# Mutating a minibinder against a DUF1737 protein

The target is a DUF1737 domain-containing protein from a Planctomycetaceae bacterium.

Target sequence: MAETPKRVHRKVILPRYTPLVGTTPFTSSPLDVRAFAQVLLTGWKGAGIGATPADLEFVVQQSPDLEVWLDGTPFSPASANAEVTRTESLSYAWMRLKATVSGADPAITAWMTGEFVLRDDGDGAGAPPPAGAP

Starting binder: QNKFLKFFQEIKEGIKEVRKNTSKILSQLKEDSPQYKKVLKNFKQFLKNVRKALKLAEKYHKKPFVKYGGPAQEMLEELEQ

Predicted starting complex, target first:
């Protein structure tokens, strides 16, 4: 039995305790976010291991076409085993997470979820709508 | 030491969570889509990362391999099936 459609849709962007190894940036699978105006992100990083202390930086990337990706402002939890929250406005059809680990010979675990808020039909005045959406 | 035990625990839970999330996402995607292919690519990278992370933990923890390596070996064997 279906309930009234929810205005907030929860999605896993990076599953709990995903290991990230080395310094090559990781990019998540792109999400179709045409229907959403914003996302409240919750990100987490573990303590990390490696030859030097590992650390982790998150960037939300957005794209109109899956080819050109535009970086948002970097963010990271303030300490190991901690969360950070961030609200991002969604102005393009696609989003993904770029996660970059720093350190010498590093590995770290992380996760990220998002609460995606449906777009109100009047919100797009002066902003580009997602492809194929209002 | 406590940091490395926690790291192993995280990897064990991560295996369960990534399998579940990967299966769910793949069931929602067309097999010939770019998104489906990216999810599979990321799952392959996840398997490589588990292997590498366990080796790094062993390298920098300096505990006898048999005690920590046995569970790690078992996890790797499960993933390869």
């Amino acid at each position: 039995m279906a309930e009234t459609p929810k205005r907030v849709h929860r999605k896993v962007i990076l599953p709990r305790y995903t290991p990230l190894v080395g310094t090559t940036p990781f990019t998540s699978s792109p999400l179709d976010v045409r229907a959403f105006a914003q996302v409240l992100l919750t990100g987490w990083k573990g303590a990390g291991i490696g030859a030097t202390p590992a650390d982790l930086e998150f960037v939300v990337q957005q794209s109109p076409d899956l080819e050109v990706w535009l970086d948002g402002t970097p963010f990271s939890p303030a300490s190991a085993n901690a969360e950070v929250t961030r609200t991002e406005s969604l102005s393009y059809a696609w989003m993904r997470l770029k996660a970059t680990v720093s350190g010498a010979d590093p590995a770290i675990t992380a996760w990220m979820t998002g609460e995606f808020v449906l777009r109100d039909d009047g919100d797009g005045a002066g902003a580009p709508p997602p492809a194929g959406a209002p | 030491q406590n940091k490395f035990l926690k790291f192993f625990q995280e990897i064990k839970e991560g295996i369960k969570e990534v399998r579940k999330n990967t299966s769910k996402i793949l069931s929602q995607l067309k097999e010939d889509s770019p998104q489906y292919k990216k999810v599979l690519k990321n799952f392959k990278q996840f398997l490589k990362n588990v292997r590498k992370a366990l080796k790094l933990a062993e390298k920098y923890h300096k505990k006898p391999f048999v005690k920590y390596g046995g569970p790690a070996q078992e996890m790797l064997e499960e993933l390869e099936q």

All structures and effects described here are computed, not measured in experiments.

## 1. Phe7→Leu

What happens when Phe7→Leu removes an aromatic ring from the binder's first helix? Predicted binding is much weaker. Phe7 rests against the target's Ile49 and Thr109, whereas the leucine variant cannot be placed reliably, suggesting that hydrophobicity alone is insufficient here. The starting binder remains the parent sequence, on which the next trial builds.

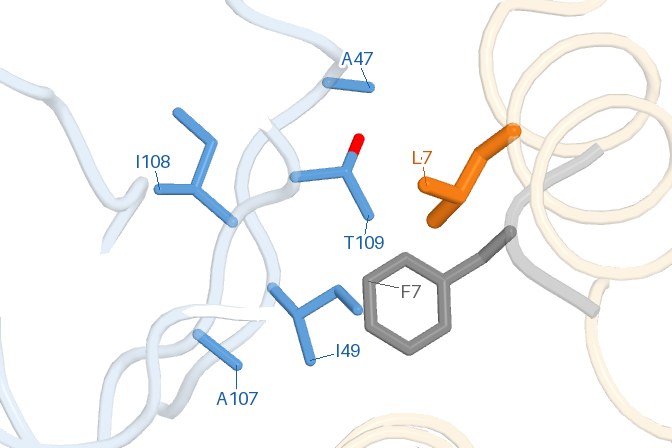
Phe7→Leu, with the old side chain gray, the new one orange, and target Ile49, Ala107 and Thr109 blue. These views use one predicted model apiece and draw its polar contacts as dashes; the discussion ignores those that don't recur across predictions.

## 2. Phe7→Leu and Lys38→His

And if Phe7→Leu comes with Lys38→His in the second helix? The pair is far inferior by the score. Leu7 reaches target Ile49 but not Thr109, while His38 trades lysine's hydrogen bonds with target Thr27 for one to the backbone of target Leu66. The binder's Phe4 and Ile11 also lose their nonpolar contacts.

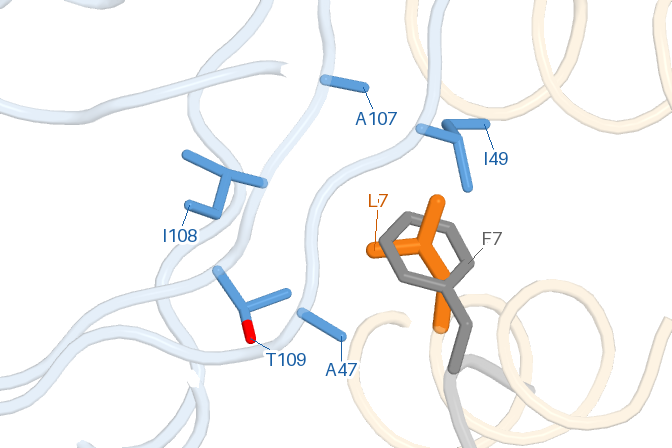
Phe7→Leu beside target Ile49, Ile108 and Thr109.

## 3. Asn49→Phe

How does the second helix take Asn49→Phe? The mutation is expected to reduce affinity sharply. Asn49 hydrogen-bonds to the backbone of target Pro19 and touches target Val21; the ring meets target Phe26 instead. A phenylalanine side chain cannot supply that bond, which may be part of the cost.

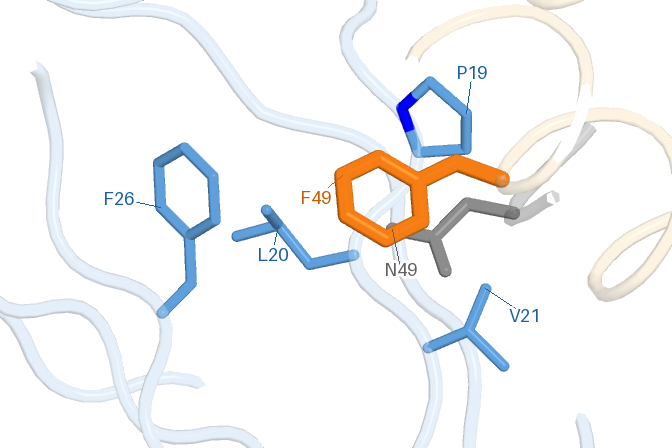
Asn49→Phe with target Pro19, Val21 and Phe26.

## 4. Asn42→Tyr and Phe46→Gln

Suppose the second helix gains one ring and loses another, through Asn42→Tyr and Phe46→Gln? This is predicted to be very harmful. Asn42 bonds to the backbone of target Thr27, and Phe46 lies against target Pro19. Their replacements only graze target Pro15 and Thr18, respectively, and either loss could be responsible.

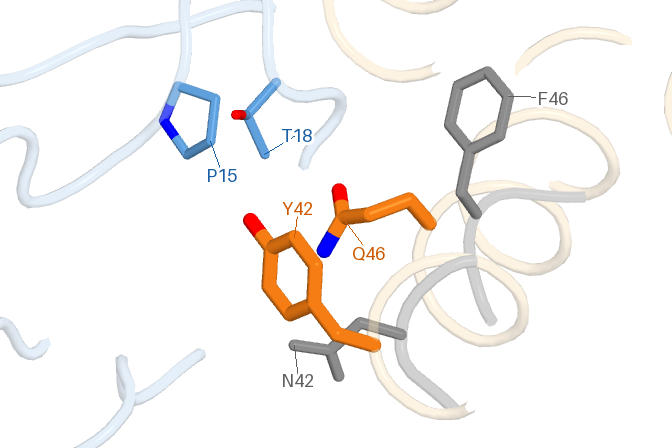
Asn42→Tyr and Phe46→Gln near target Pro15 and Thr18, with the old binder overlaid on the new pose.

## 5. Phe7→His

Can a different ring serve, as in Phe7→His? Predicted binding is far weaker, and no trustworthy arrangement of the complex emerges. Histidine is smaller and more polar than phenylalanine, so it probably covers target Ile49 and Thr109 less well.

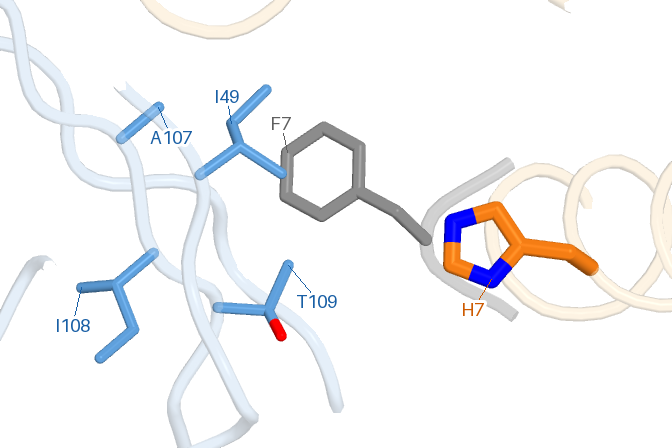
Phe7→His near target Ile49 and Thr109, with the variant overlaid on the earlier pose.

## 6. Glu10→Arg and Asn49→Gln

What comes of reversing a first-helix charge with Glu10→Arg while lengthening an amide with Asn49→Gln? Together they are predicted to diminish binding greatly. Glu10 hydrogen-bonds to target Thr109, but Arg10 bonds to target Asn81 instead, and the binder shifts. Gln49 preserves the bond to target Pro19, which casts suspicion on arginine without isolating it.

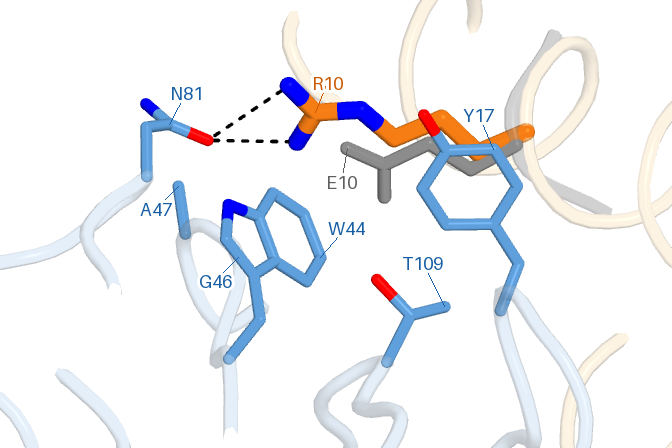
Glu10→Arg among target Tyr17, Trp44, Asn81 and Thr109.

## 7. Tyr60→His

What does Tyr60→His do at the end of the second helix? It is predicted to boost binding. Histidine keeps tyrosine's contacts with target Gly50 and Ala51 and its hydrogen bond to target Asp105, and now also nestles against that aspartate. The smaller ring may fit these loops better. Next door, binder His61 gains a backbone bond with target Gly50, although that also appears in trial 3 and so is no guarantee. Tyr60→His joins the parent sequence.

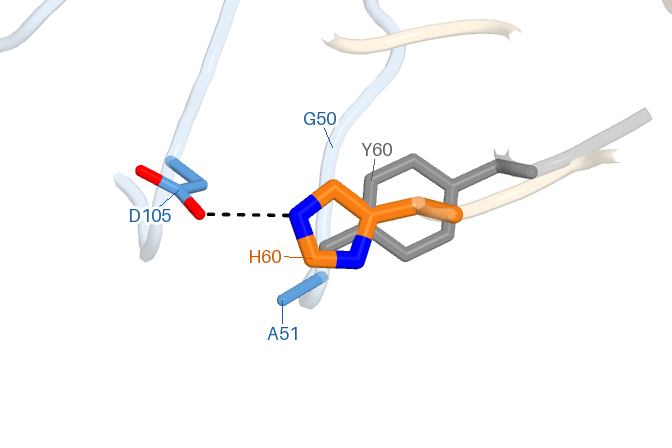
Tyr60→His with target Gly50, Ala51 and Asp105.

## 8. Ile11→Asn

How does a polar swap in the first helix, Ile11→Asn, fare? Expected affinity falls steeply. Ile11 only brushes target Pro19 and Thr109; Asn11 sits against that proline, but with the binder docked differently. These contacts do not explain the drop, though burying an amide may be costly.

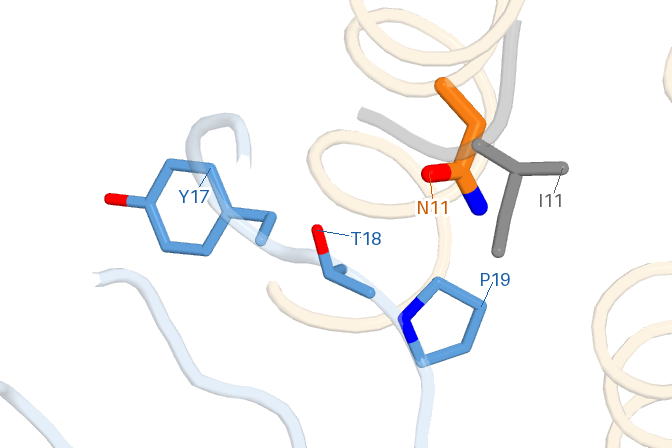
Ile11→Asn near target Tyr17, Thr18 and Pro19, with the old binder overlaid on the new pose.

## 9. Glu10→Asn and Ala57→Tyr

What if Glu10→Asn shortens one side chain while Ala57→Tyr enlarges another in the second helix? The result is much inferior by the score. In an altered pose, Asn10 bonds to target Arg16 rather than Thr109. Ala57 lightly touches target Ile49, while Tyr57 finds no lasting partner. Lost reach and added bulk are both plausible causes.

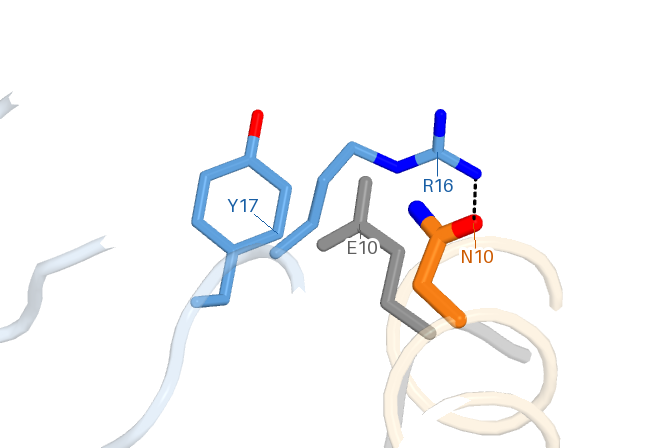
Glu10→Asn near target Arg16 and Tyr17, with the old binder overlaid on the new pose.

## 10. Phe46→Ala and Leu56→Gln

What follows when Phe46→Ala and Leu56→Gln make the second helix less hydrophobic? Predicted binding is weaker, though the loss is smaller than the earlier ones. Ala46 gives up the contact with target Pro19. Gln56 keeps leucine's neighbor, target Asp105, and bonds to the backbone of target Pro106, but binder His60 loses its bond to that aspartate. The gains apparently do not cover the losses.

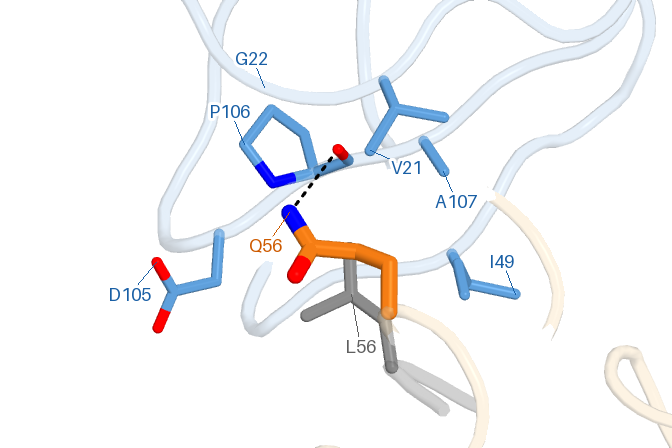
Leu56→Gln among target Val21, Asp105, Pro106 and Ala107.

## 11. Phe7→Val and Ile11→Leu

Do Phe7→Val and Ile11→Leu, both nonpolar exchanges, make a difference? They are predicted to be highly harmful. The binder settles differently, with Val7 against target Tyr17 instead of Ile49 and Thr109, and Leu11 skimming the target from Pro15 to Thr18. This fits a need for phenylalanine's size, though Leu11 may contribute.

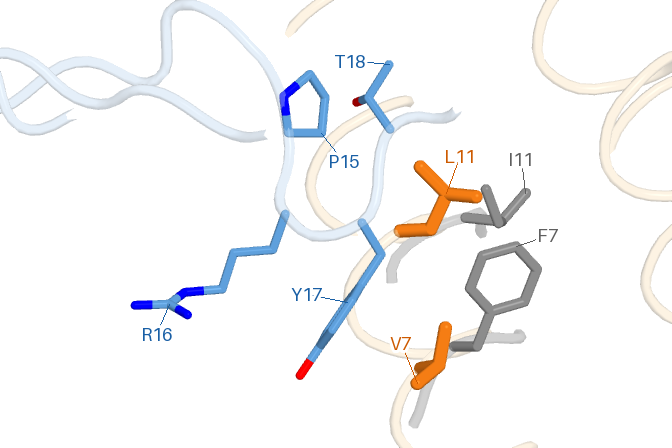
Phe7→Val and Ile11→Leu near target Pro15 through Thr18, with the old binder overlaid on the new pose.

## 12. Phe7→His and Glu10→Thr

How about Phe7→His with Glu10→Thr, one helical turn away? The combination is expected to reduce affinity severely. Both original residues engage target Thr109, and without them the binder's placement is too uncertain to assign new contacts.

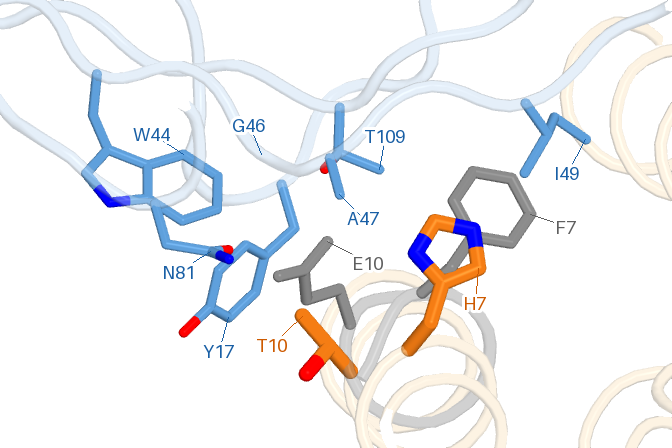
Phe7→His and Glu10→Thr near target Tyr17, Trp44, Ile49 and Thr109, with the variant overlaid on the earlier pose.

## 13. Glu13→Gln and Gly14→His

Further along the first helix, what do Glu13→Gln and Gly14→His bring? Predicted binding is stronger. Gln13 leans on target Tyr17 as glutamate does. Gly14 scarcely reaches the target, but His14 hydrogen-bonds to the backbone of target Arg16 and lies along its Tyr17, Thr18 and Pro19. Elsewhere, binder Lys3 gains a backbone bond with target Gly48, while binder Phe46 leaves target Pro19. Filling the space beside glycine is a likely explanation, but neither mutation is tested alone. Both enter the parent sequence.

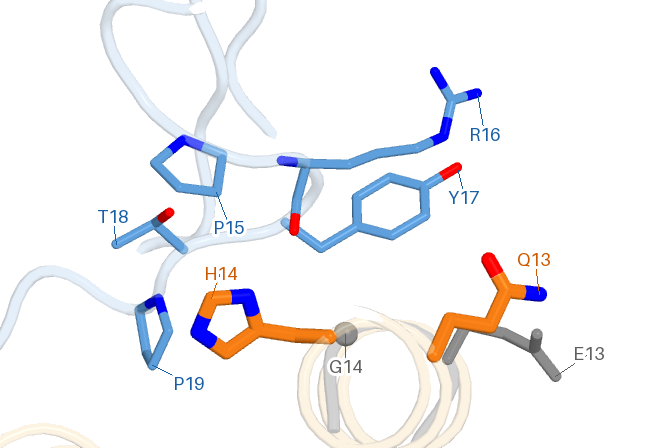
Glu13→Gln and Gly14→His with target Arg16, Tyr17, Thr18 and Pro19.

## 14. Lys6→Gln

Does removing a first-helix charge with Lys6→Gln matter? Predicted binding is about the same. Lysine touches target Asn81 and glutamine hydrogen-bonds to it, seemingly an even trade. The parent sequence keeps lysine.

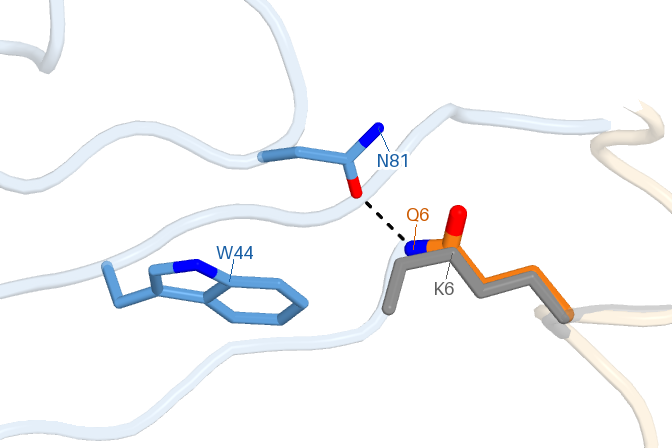
Lys6→Gln beside target Trp44 and Asn81.

## 15. Lys12→Arg

What of Lys12→Arg, which keeps a positive charge on the same helix? It is predicted to be harmless but offers no advantage. Neither side chain has a steady partner on the target, and the mutation is not retained.

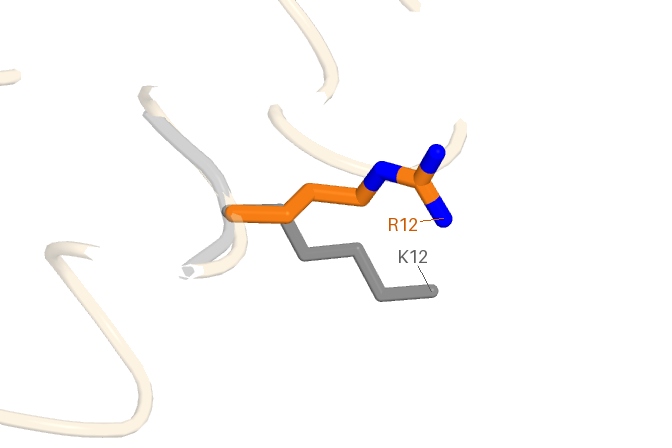
Lys12→Arg, with no target residue near enough to draw.

## 16. Lys6→Gln and Leu40→Val

What happens when Lys6→Gln is paired with Leu40→Val in the second helix? Expected affinity is essentially unchanged. Gln6 again bonds to target Asn81, and neither leucine nor valine at position 40 makes lasting contact with the target. The parent sequence stands.

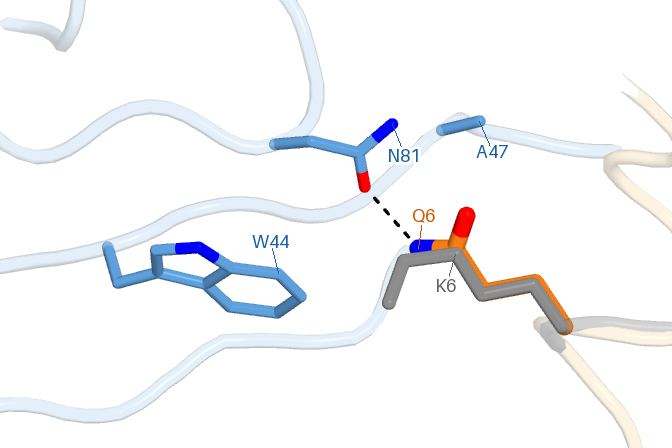
Lys6→Gln with target Trp44, Ala47 and Asn81.

## What this target wants from a binder

The best design carries Glu13→Gln, Gly14→His and Tyr60→His. It is far superior to the start by the score, and its interface is predicted with confidence.

Final binder: QNKFLKFFQEIKQHIKEVRKNTSKILSQLKEDSPQYKKVLKNFKQFLKNVRKALKLAEKHHKKPFVKYGGPAQEMLEELEQ

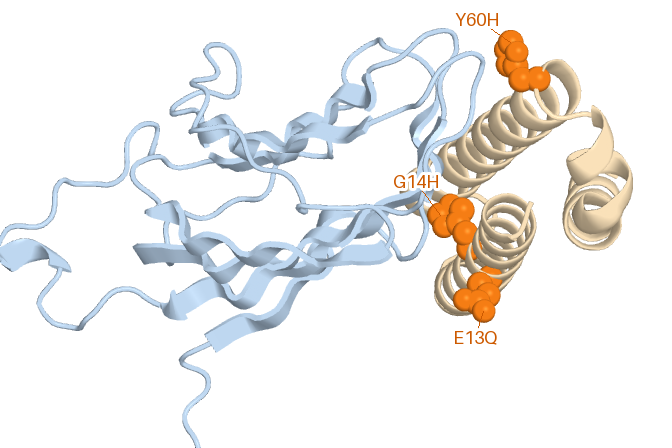
The final complex, with the target pale blue, the binder pale orange and the side chains changed from the start as orange spheres.

On the binder's first helix, the predictions favor a large nonpolar ring at position 7 against target Ile49 and Thr109, and a hydrophobic isoleucine at 11 near target Pro19. They also favor glutamate at 10, bonding to target Thr109, and histidine at 14 alongside Gln13, reaching the backbone of target Arg16, although that evidence comes from paired mutations.

On the second helix, they favor an amide at 49 that bonds to the backbone of target Pro19, and a compact polar ring at 60 beside target Gly50, Ala51 and Asp105. Binder Leu56 adds nonpolar packing, and binder Lys59, which is never varied, forms a salt bridge with that aspartate.

Binder positions 6, 12 and 40 tolerate the mild changes tried. The predictions argue against shrinking Phe7, making Ile11 polar or putting a phenyl ring at 49, and, less directly, against replacing Glu10 or enlarging Ala57.